The target is a GNAT family acetyltransferase from Lachnospiraceae.

Target sequence: MITDHNLPLNYIKKENLTGSYQGMRFMFTKEEEGLLVYIWPEPYCFEKTEDAKKTAKLFDFSEEGKLAAIDWMNEQYQARKSEWQSAVDY

Starting minibinder, 92 residues: SLKERIRIILQLLKELAKGGNPPIQSFVDKVREKALDPNLTAADMKELMKREKKKIIKYFDVLIGENGSAAYIYLKISFVRKVDKAIAILDQ

Structure prediction before any mutation:
């Protein structure tokens, strides 16, 4: 599962932070005052992935909001597991 | 050939992904994605790896500044060494 210790807000406030977890790609971005999180399945980066394949959710730009975002991402991973698992075979 | 060099590079980078660090996994996935481009040149892959390497270095520098962990320092050094080796393979 995704954990918070490798996802620093001090990086995210200046740069988009992309990551991958077992077929689920994600991006953290600062949107005005919030932490906007995108998730989408492999194999393409954010820019090449159709918007219809992306799911987004906005959280507070704070350690509490980051923890909520990570919980949401782990819930999405488990709830939609077949979407993520089909993408890992390359 | 370029195709063979890419295979060697992907095998080399696979070891980085074993650590379970999601940003490093994202780096490796971006290289794999680029390898699917039928018009790929060595210069294109080299540029991608150099650009993405800089992002991962910045990421580690923030982690190290926040935590001061020897483990993050070793991970940064290991990452840089493997990526530099991969870039050198493209120059062969």

Every structure and change in binding described here was computed, and none was measured.

In round 1, the binder bearing D29S, K30E and Y72F was predicted to engage the target more tightly than the starting design. On binder helix 2, D29 had hydrogen-bonded to target S20 and Y90 but sat near the like charge of E42; serine hydrogen-bonded to that glutamate instead. K30E exchanged a hydrogen bond to target T18 for a salt bridge with R25. On helix 4, Y72F gave up hydrogen bonds to target H5 and N6 and rested against H5. Better charge matching is a plausible reason, though no edit can take the credit alone. All three were carried forward in the new incumbent.

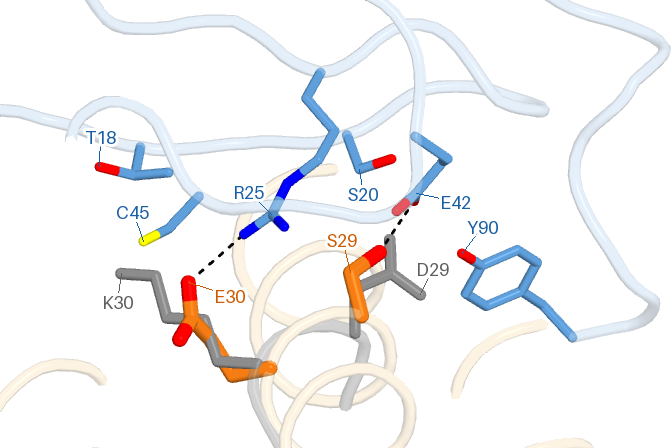
D29S and K30E, with old side chains in gray, new ones in orange, and target residues including T18, S20, R25 and E42 in blue. Dashes in these pictures mark polar contacts in a single prediction; the description keeps to bonds found in a majority of the models.

Modelling P23V in round 2 suggested better binding. The helix 2 proline had only grazed target L17, T18 and G19, whereas valine packed against L17, and binder N21 gained a hydrogen bond to target N6. The branched hydrocarbon probably covered the leucine better. V23 joined the incumbent.

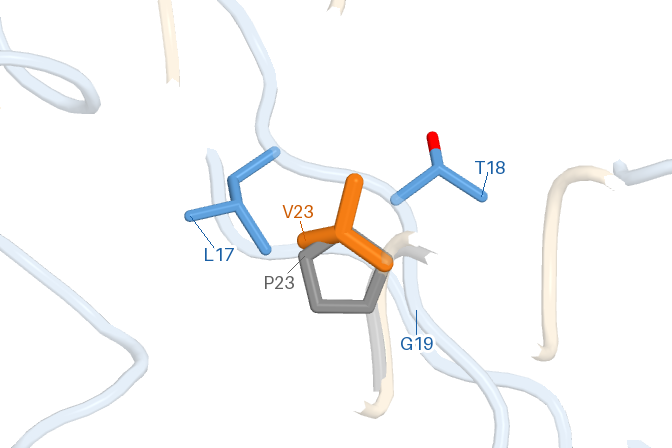
P23V beside target L17, T18 and G19.

For round 3, the prediction was that F72Y left binding about unchanged. Restoring the hydroxyl replaced packing against target H5 with a hydrogen bond to its backbone, while binder Q25 lost its bond to the backbone of target Q22. Either ring seemed acceptable, and the incumbent kept F72.

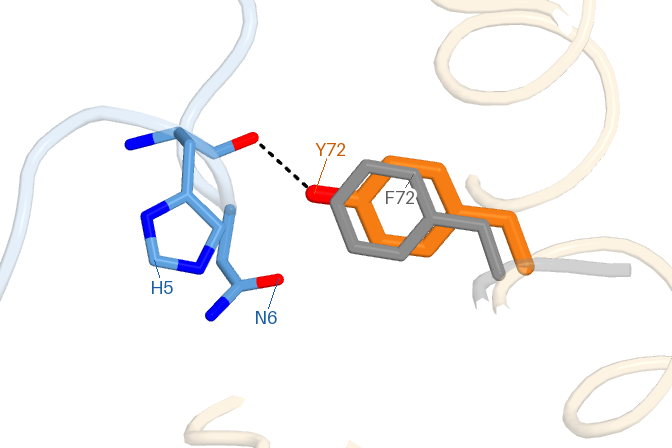
F72Y with target H5 and N6.

The binder bearing S29E, in round 4, was expected to hold the target less tightly than the incumbent. Glutamate gained a hydrogen bond to target S20 and a salt bridge with R25, but it pressed a negative charge against target E42, the serine's former hydrogen-bond partner. Repulsion, extra bulk or both probably outweighed the gains, and S29 stayed.

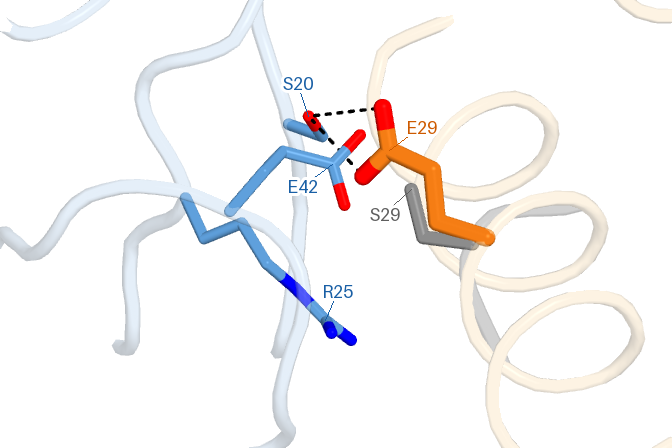
S29E among target S20, R25 and E42.

Round 5 combined N21D, E33D and L63Y, and the calculation suggested far poorer binding. In the incumbent, loop residue N21 hydrogen-bonded to target N6, E33 on helix 2 engaged target R25, Y44 and C45, and L63 on helix 3 lay against target N6 and P8. The variant could not be placed reliably on the target, so there were no new contacts to show which edit did the damage. None was kept.

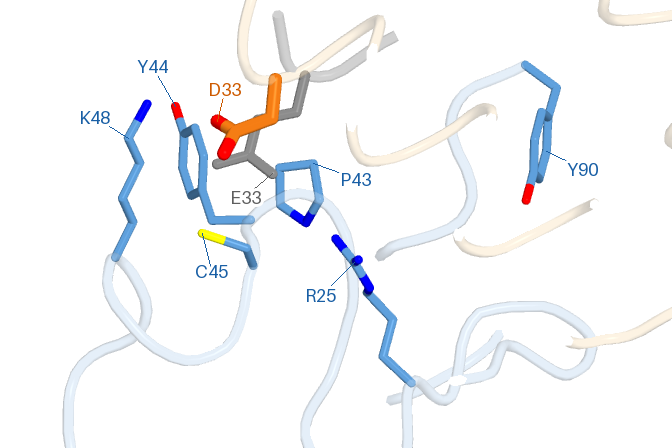
E33D with target R25, P43, Y44 and C45.

In round 6, the expectation was that Y59W weakened binding. Like the tyrosine on helix 3, tryptophan hydrogen-bonded to the backbone of target N6 and contacted N6, P8, Y11 and L17. Elsewhere, binder V23 came away from target L17, and binder S26 traded packing for a hydrogen bond at target T18. The larger ring may have disturbed the seating of helix 2. Y59 remained.

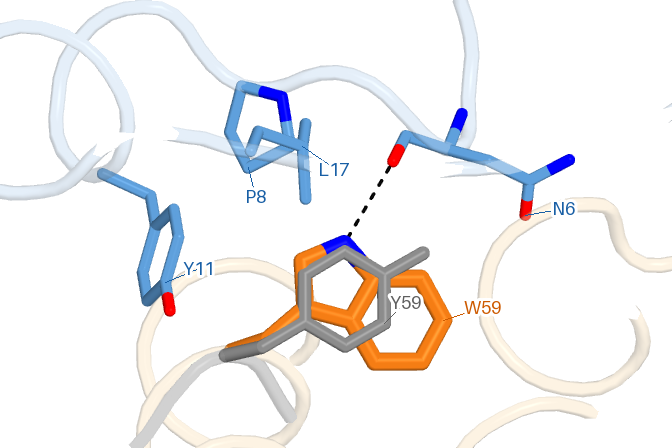
Y59W against target N6, P8, Y11 and L17.

With E33F, the round 7 binder was predicted to engage less tightly than the incumbent. Glutamate had formed a salt bridge with target R25, hydrogen-bonded to the C45 backbone and lain along Y44 and C45. Phenylalanine, which can make neither polar interaction, packed only against target P43, and binder Q25 lost its hold on target S20 and Q22. The edit was dropped.

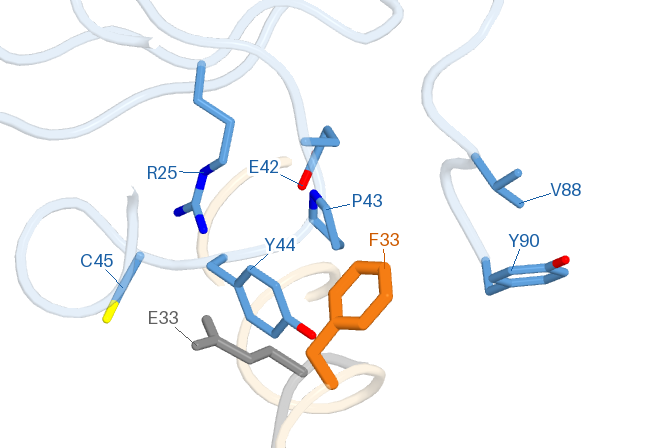
E33F near target R25, P43, Y44 and C45.

Modelling E30Y in round 8 suggested essentially unchanged binding. In this incumbent E30 only brushed target R25, and tyrosine did the same, so there was apparently little to lose. Binder K34 came near the like charge of target K48 without evident cost. E30 was retained.

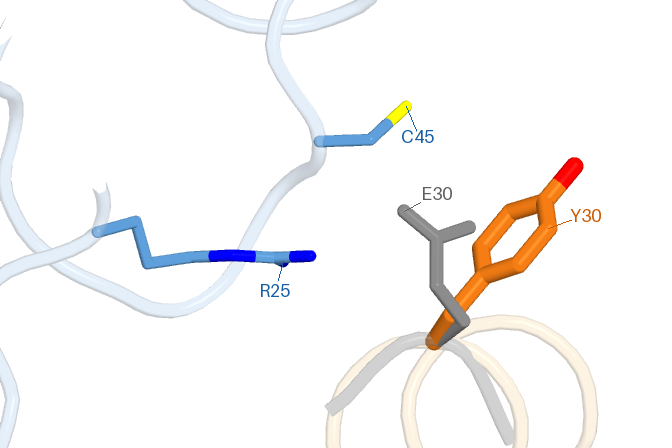
E30Y with target R25 and C45.

The prediction for round 9 was that S26A left binding much as it was. Alanine sat against target T18 and G19 just as the helix 2 serine had, which implied that the hydroxyl contributed little. The incumbent stood.

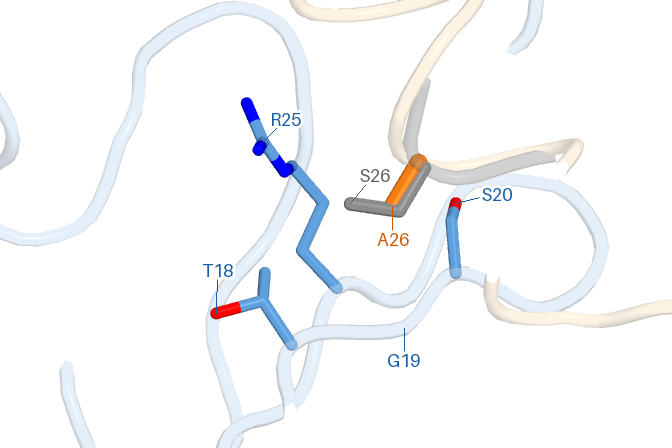
S26A facing target T18, G19, S20 and R25.

In round 10, the binder bearing R32V, V62R and L63M was computed to bind far less tightly than the incumbent. V32 on helix 2 kept the contact with target Y90, and M63 kept those with target N6 and P8. On helix 3, however, V62 had covered target P8, N10 and Y11, and arginine retained only Y11. Binder V23 also lost target L17. A long, charged side chain may suit the valine's patch poorly, but that edit was not isolated. All three were discarded.

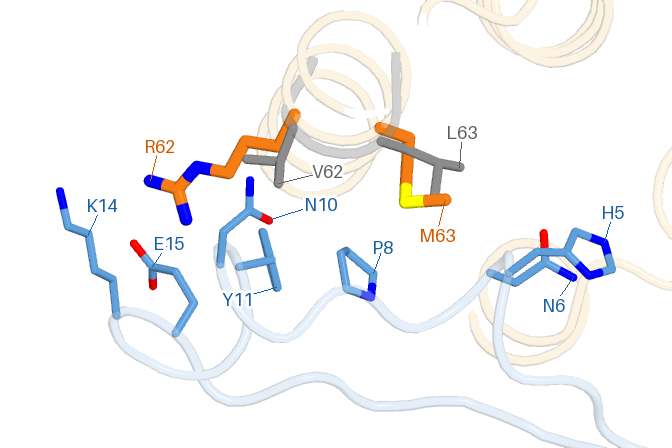
V62R and L63M alongside target N6, P8, N10 and Y11.

Evaluating Y59F in round 11 pointed to far poorer predicted binding. The ring still met target N6, P8, Y11 and L17, and the only contact lost was the hydrogen bond to the N6 backbone. Since the two side chains differ by just a hydroxyl, I took that bond to be a major anchor, perhaps because the surrounding packing shelters it from water. Tyrosine stayed.

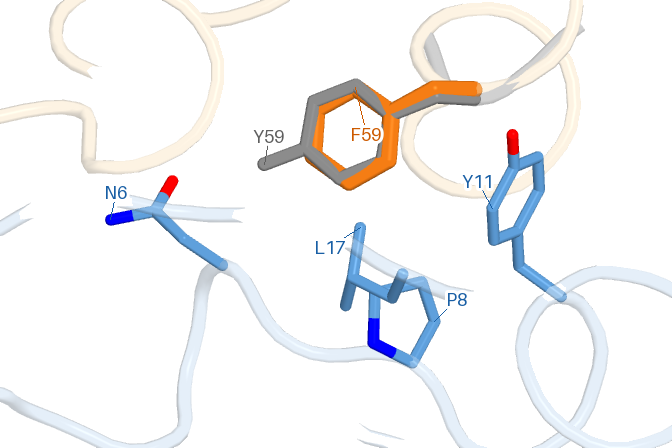
Y59F among target N6, P8, Y11 and L17.

For round 12, the expectation was that V62F made little difference to binding. Phenylalanine covered target P8, N10 and Y11 as valine had. Binder V23, S26 and Y59 lost packing against target L17, T18 and P8 respectively, while binder S29 gained some against target R25. The larger hydrophobe seemed to be accommodated without benefit and was not adopted.

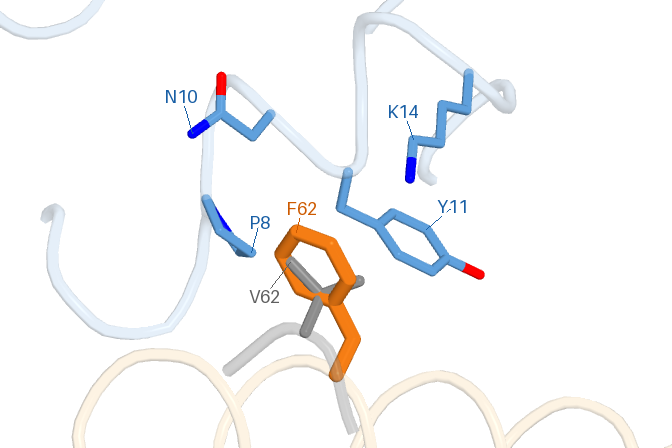
V62F over target P8, N10 and Y11.

The round 13 binder, bearing E30D, Y59M and V62M, was predicted to engage less tightly than the incumbent. D30 formed a salt bridge with target R25, but M59 lost target N6 and L17, including the backbone hydrogen bond, and M62 lost target P8. New polar contacts from binder S26, S29 and R32 evidently did not compensate. The result fitted a need for Y59 without isolating it, and the incumbent was unchanged.

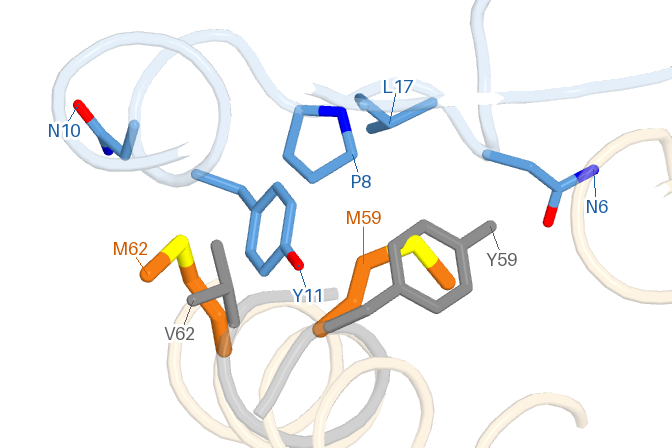
Y59M and V62M with target N6, P8, N10, Y11 and L17.

Modelling S26G in round 14 suggested better binding. Serine had packed against target T18 and G19, whereas glycine merely skimmed G19, S20 and R25; meanwhile binder S29 gained packing against target R25. Removing the side chain may have let helix 2 settle more comfortably, although the contacts alone do not explain the gain. G26 entered the incumbent.

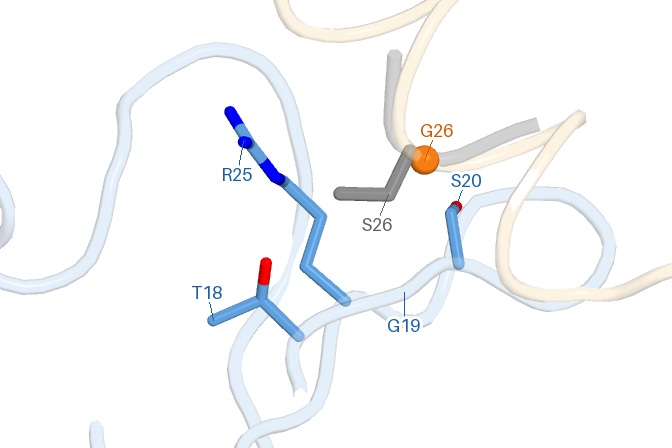
S26G opposite target T18, G19, S20 and R25.

In round 15, the prediction was that R32M, K55R and Y59H together weakened binding. R32, which by now paired with target E42 as well as touching Y90, gave way to a methionine against target A87 and V88. Binder position 55 stayed at the margin of the interface. H59 preserved the bond to the target N6 backbone but lost packing with N6 and L17. Either the smaller ring or the lost charge could have contributed, and the set was rejected.

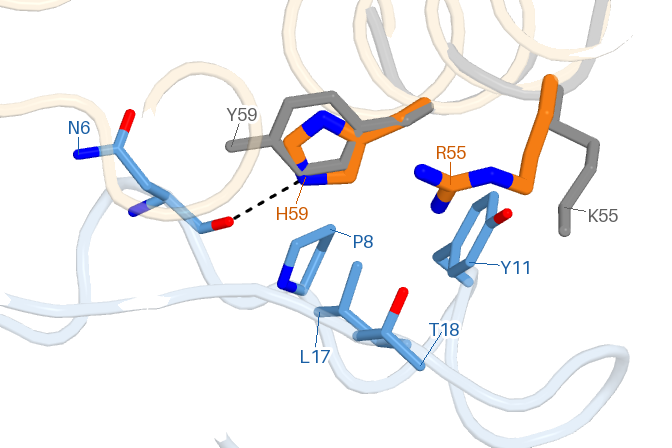
Y59H and K55R near target N6, P8, Y11, L17 and T18.

The binder bearing S29H, in round 16, was expected to hold the target far less tightly than the incumbent. Histidine still hydrogen-bonded to target E42 and added a bond to S20, with its packing shifted from R25 to E42. However, binder Q25 lost target S20 and Q22, and binder E30 lost the salt bridge it made to target R25 in this incumbent. Taken with S29E, this suggested too little room for a large side chain. S29 stayed.

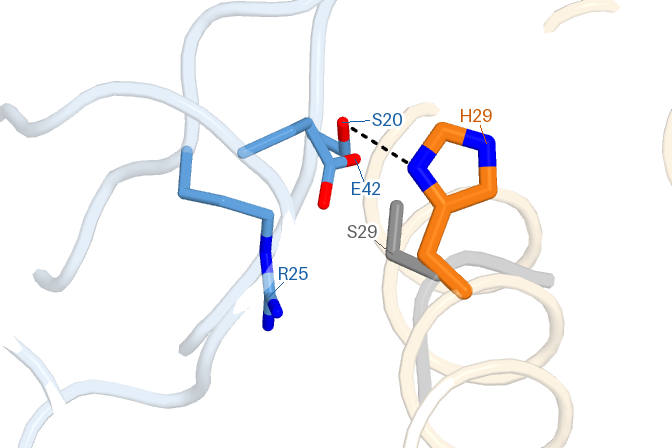
S29H with target S20, R25 and E42.

The calculation for V62I in round 17 suggested about the same binding. Isoleucine reproduced valine's contacts with target P8, N10 and Y11, and its extra carbon found no new partner. The incumbent kept V62.

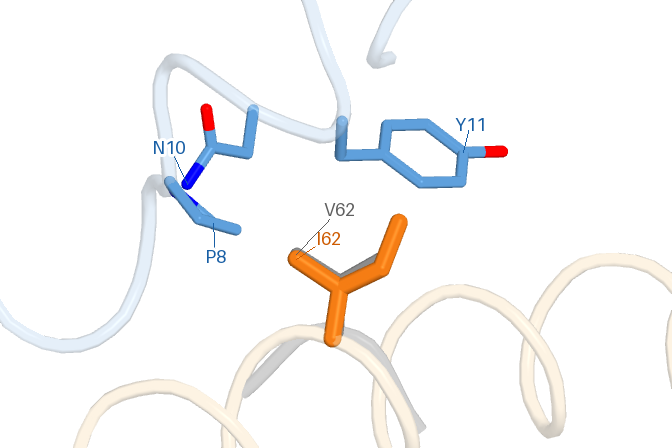
V62I beside target P8, N10 and Y11.

For round 18, the expectation was that E33L greatly weakened binding. Leucine still touched target P43 and Y44 but lost the R25 salt bridge and both the packing and the backbone hydrogen bond at C45. Binder L36 also came off target P43 and Y44. As with phenylalanine, hydrophobic surface seemed a poor substitute for the carboxylate, and E33 remained.

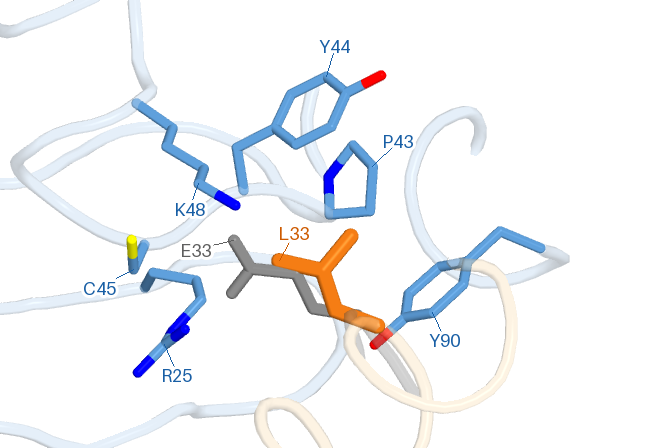
E33L among target R25, P43, Y44 and C45.

In round 19, the binder bearing R32K was predicted to engage the target more tightly than the incumbent. Lysine gave up arginine's salt bridge with target E42, stayed against Y90 and hydrogen-bonded to the backbone of V88. Binder S29 gained a hydrogen bond to target S20. The slimmer cation may have allowed a better local arrangement of polar groups, and K32 was kept.

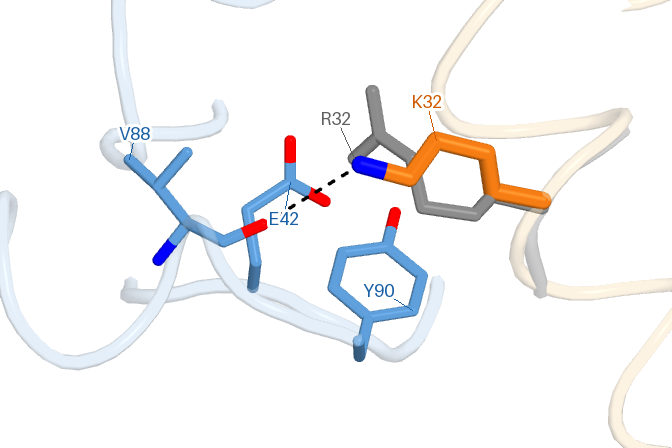
R32K with target E42, V88 and Y90.

That design was the best overall. It carried P23V, S26G, D29S, K30E, R32K and Y72F, and its predicted binding was far better than that of the starting design.

Final sequence: SLKERIRIILQLLKELAKGGNPVIQGFVSEVKEKALDPNLTAADMKELMKREKKKIIKYFDVLIGENGSAAFIYLKISFVRKVDKAIAILDQ

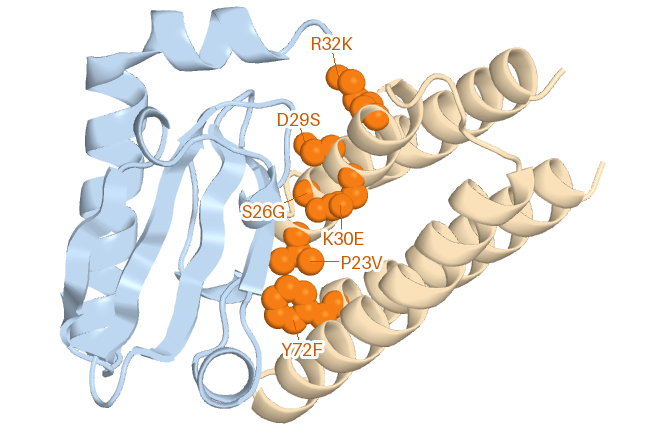
The whole final complex, with the target in pale blue, the binder in pale orange and the side chains that differ from the start as orange spheres.

The predictions favored a binder with two anchors, each combining packing with a hydrogen bond to the target's backbone. One was tyrosine at binder position 59, bonded to target N6 and nested against P8, Y11 and L17; neither phenylalanine nor tryptophan could stand in for it. The other was glutamate at binder position 33, paired with target R25 and bonded to C45, where both hydrophobic replacements fared worse.

Along binder helix 2, the predictions preferred valine at 23 against target L17, glycine at 26, a small, neutral serine at 29 beside target E42 and S20, and lysine at 32 reaching target V88 and Y90. Other binder positions were more forgiving: 62 accepted valine, isoleucine or phenylalanine over target P8, N10 and Y11, 72 took phenylalanine or tyrosine, and 30 took glutamate or tyrosine. The changes to avoid, by these predictions, were removing the hydroxyl at 59, removing the carboxylate at 33, and putting bulk or negative charge at 29, even when the new side chain made extra contacts of its own.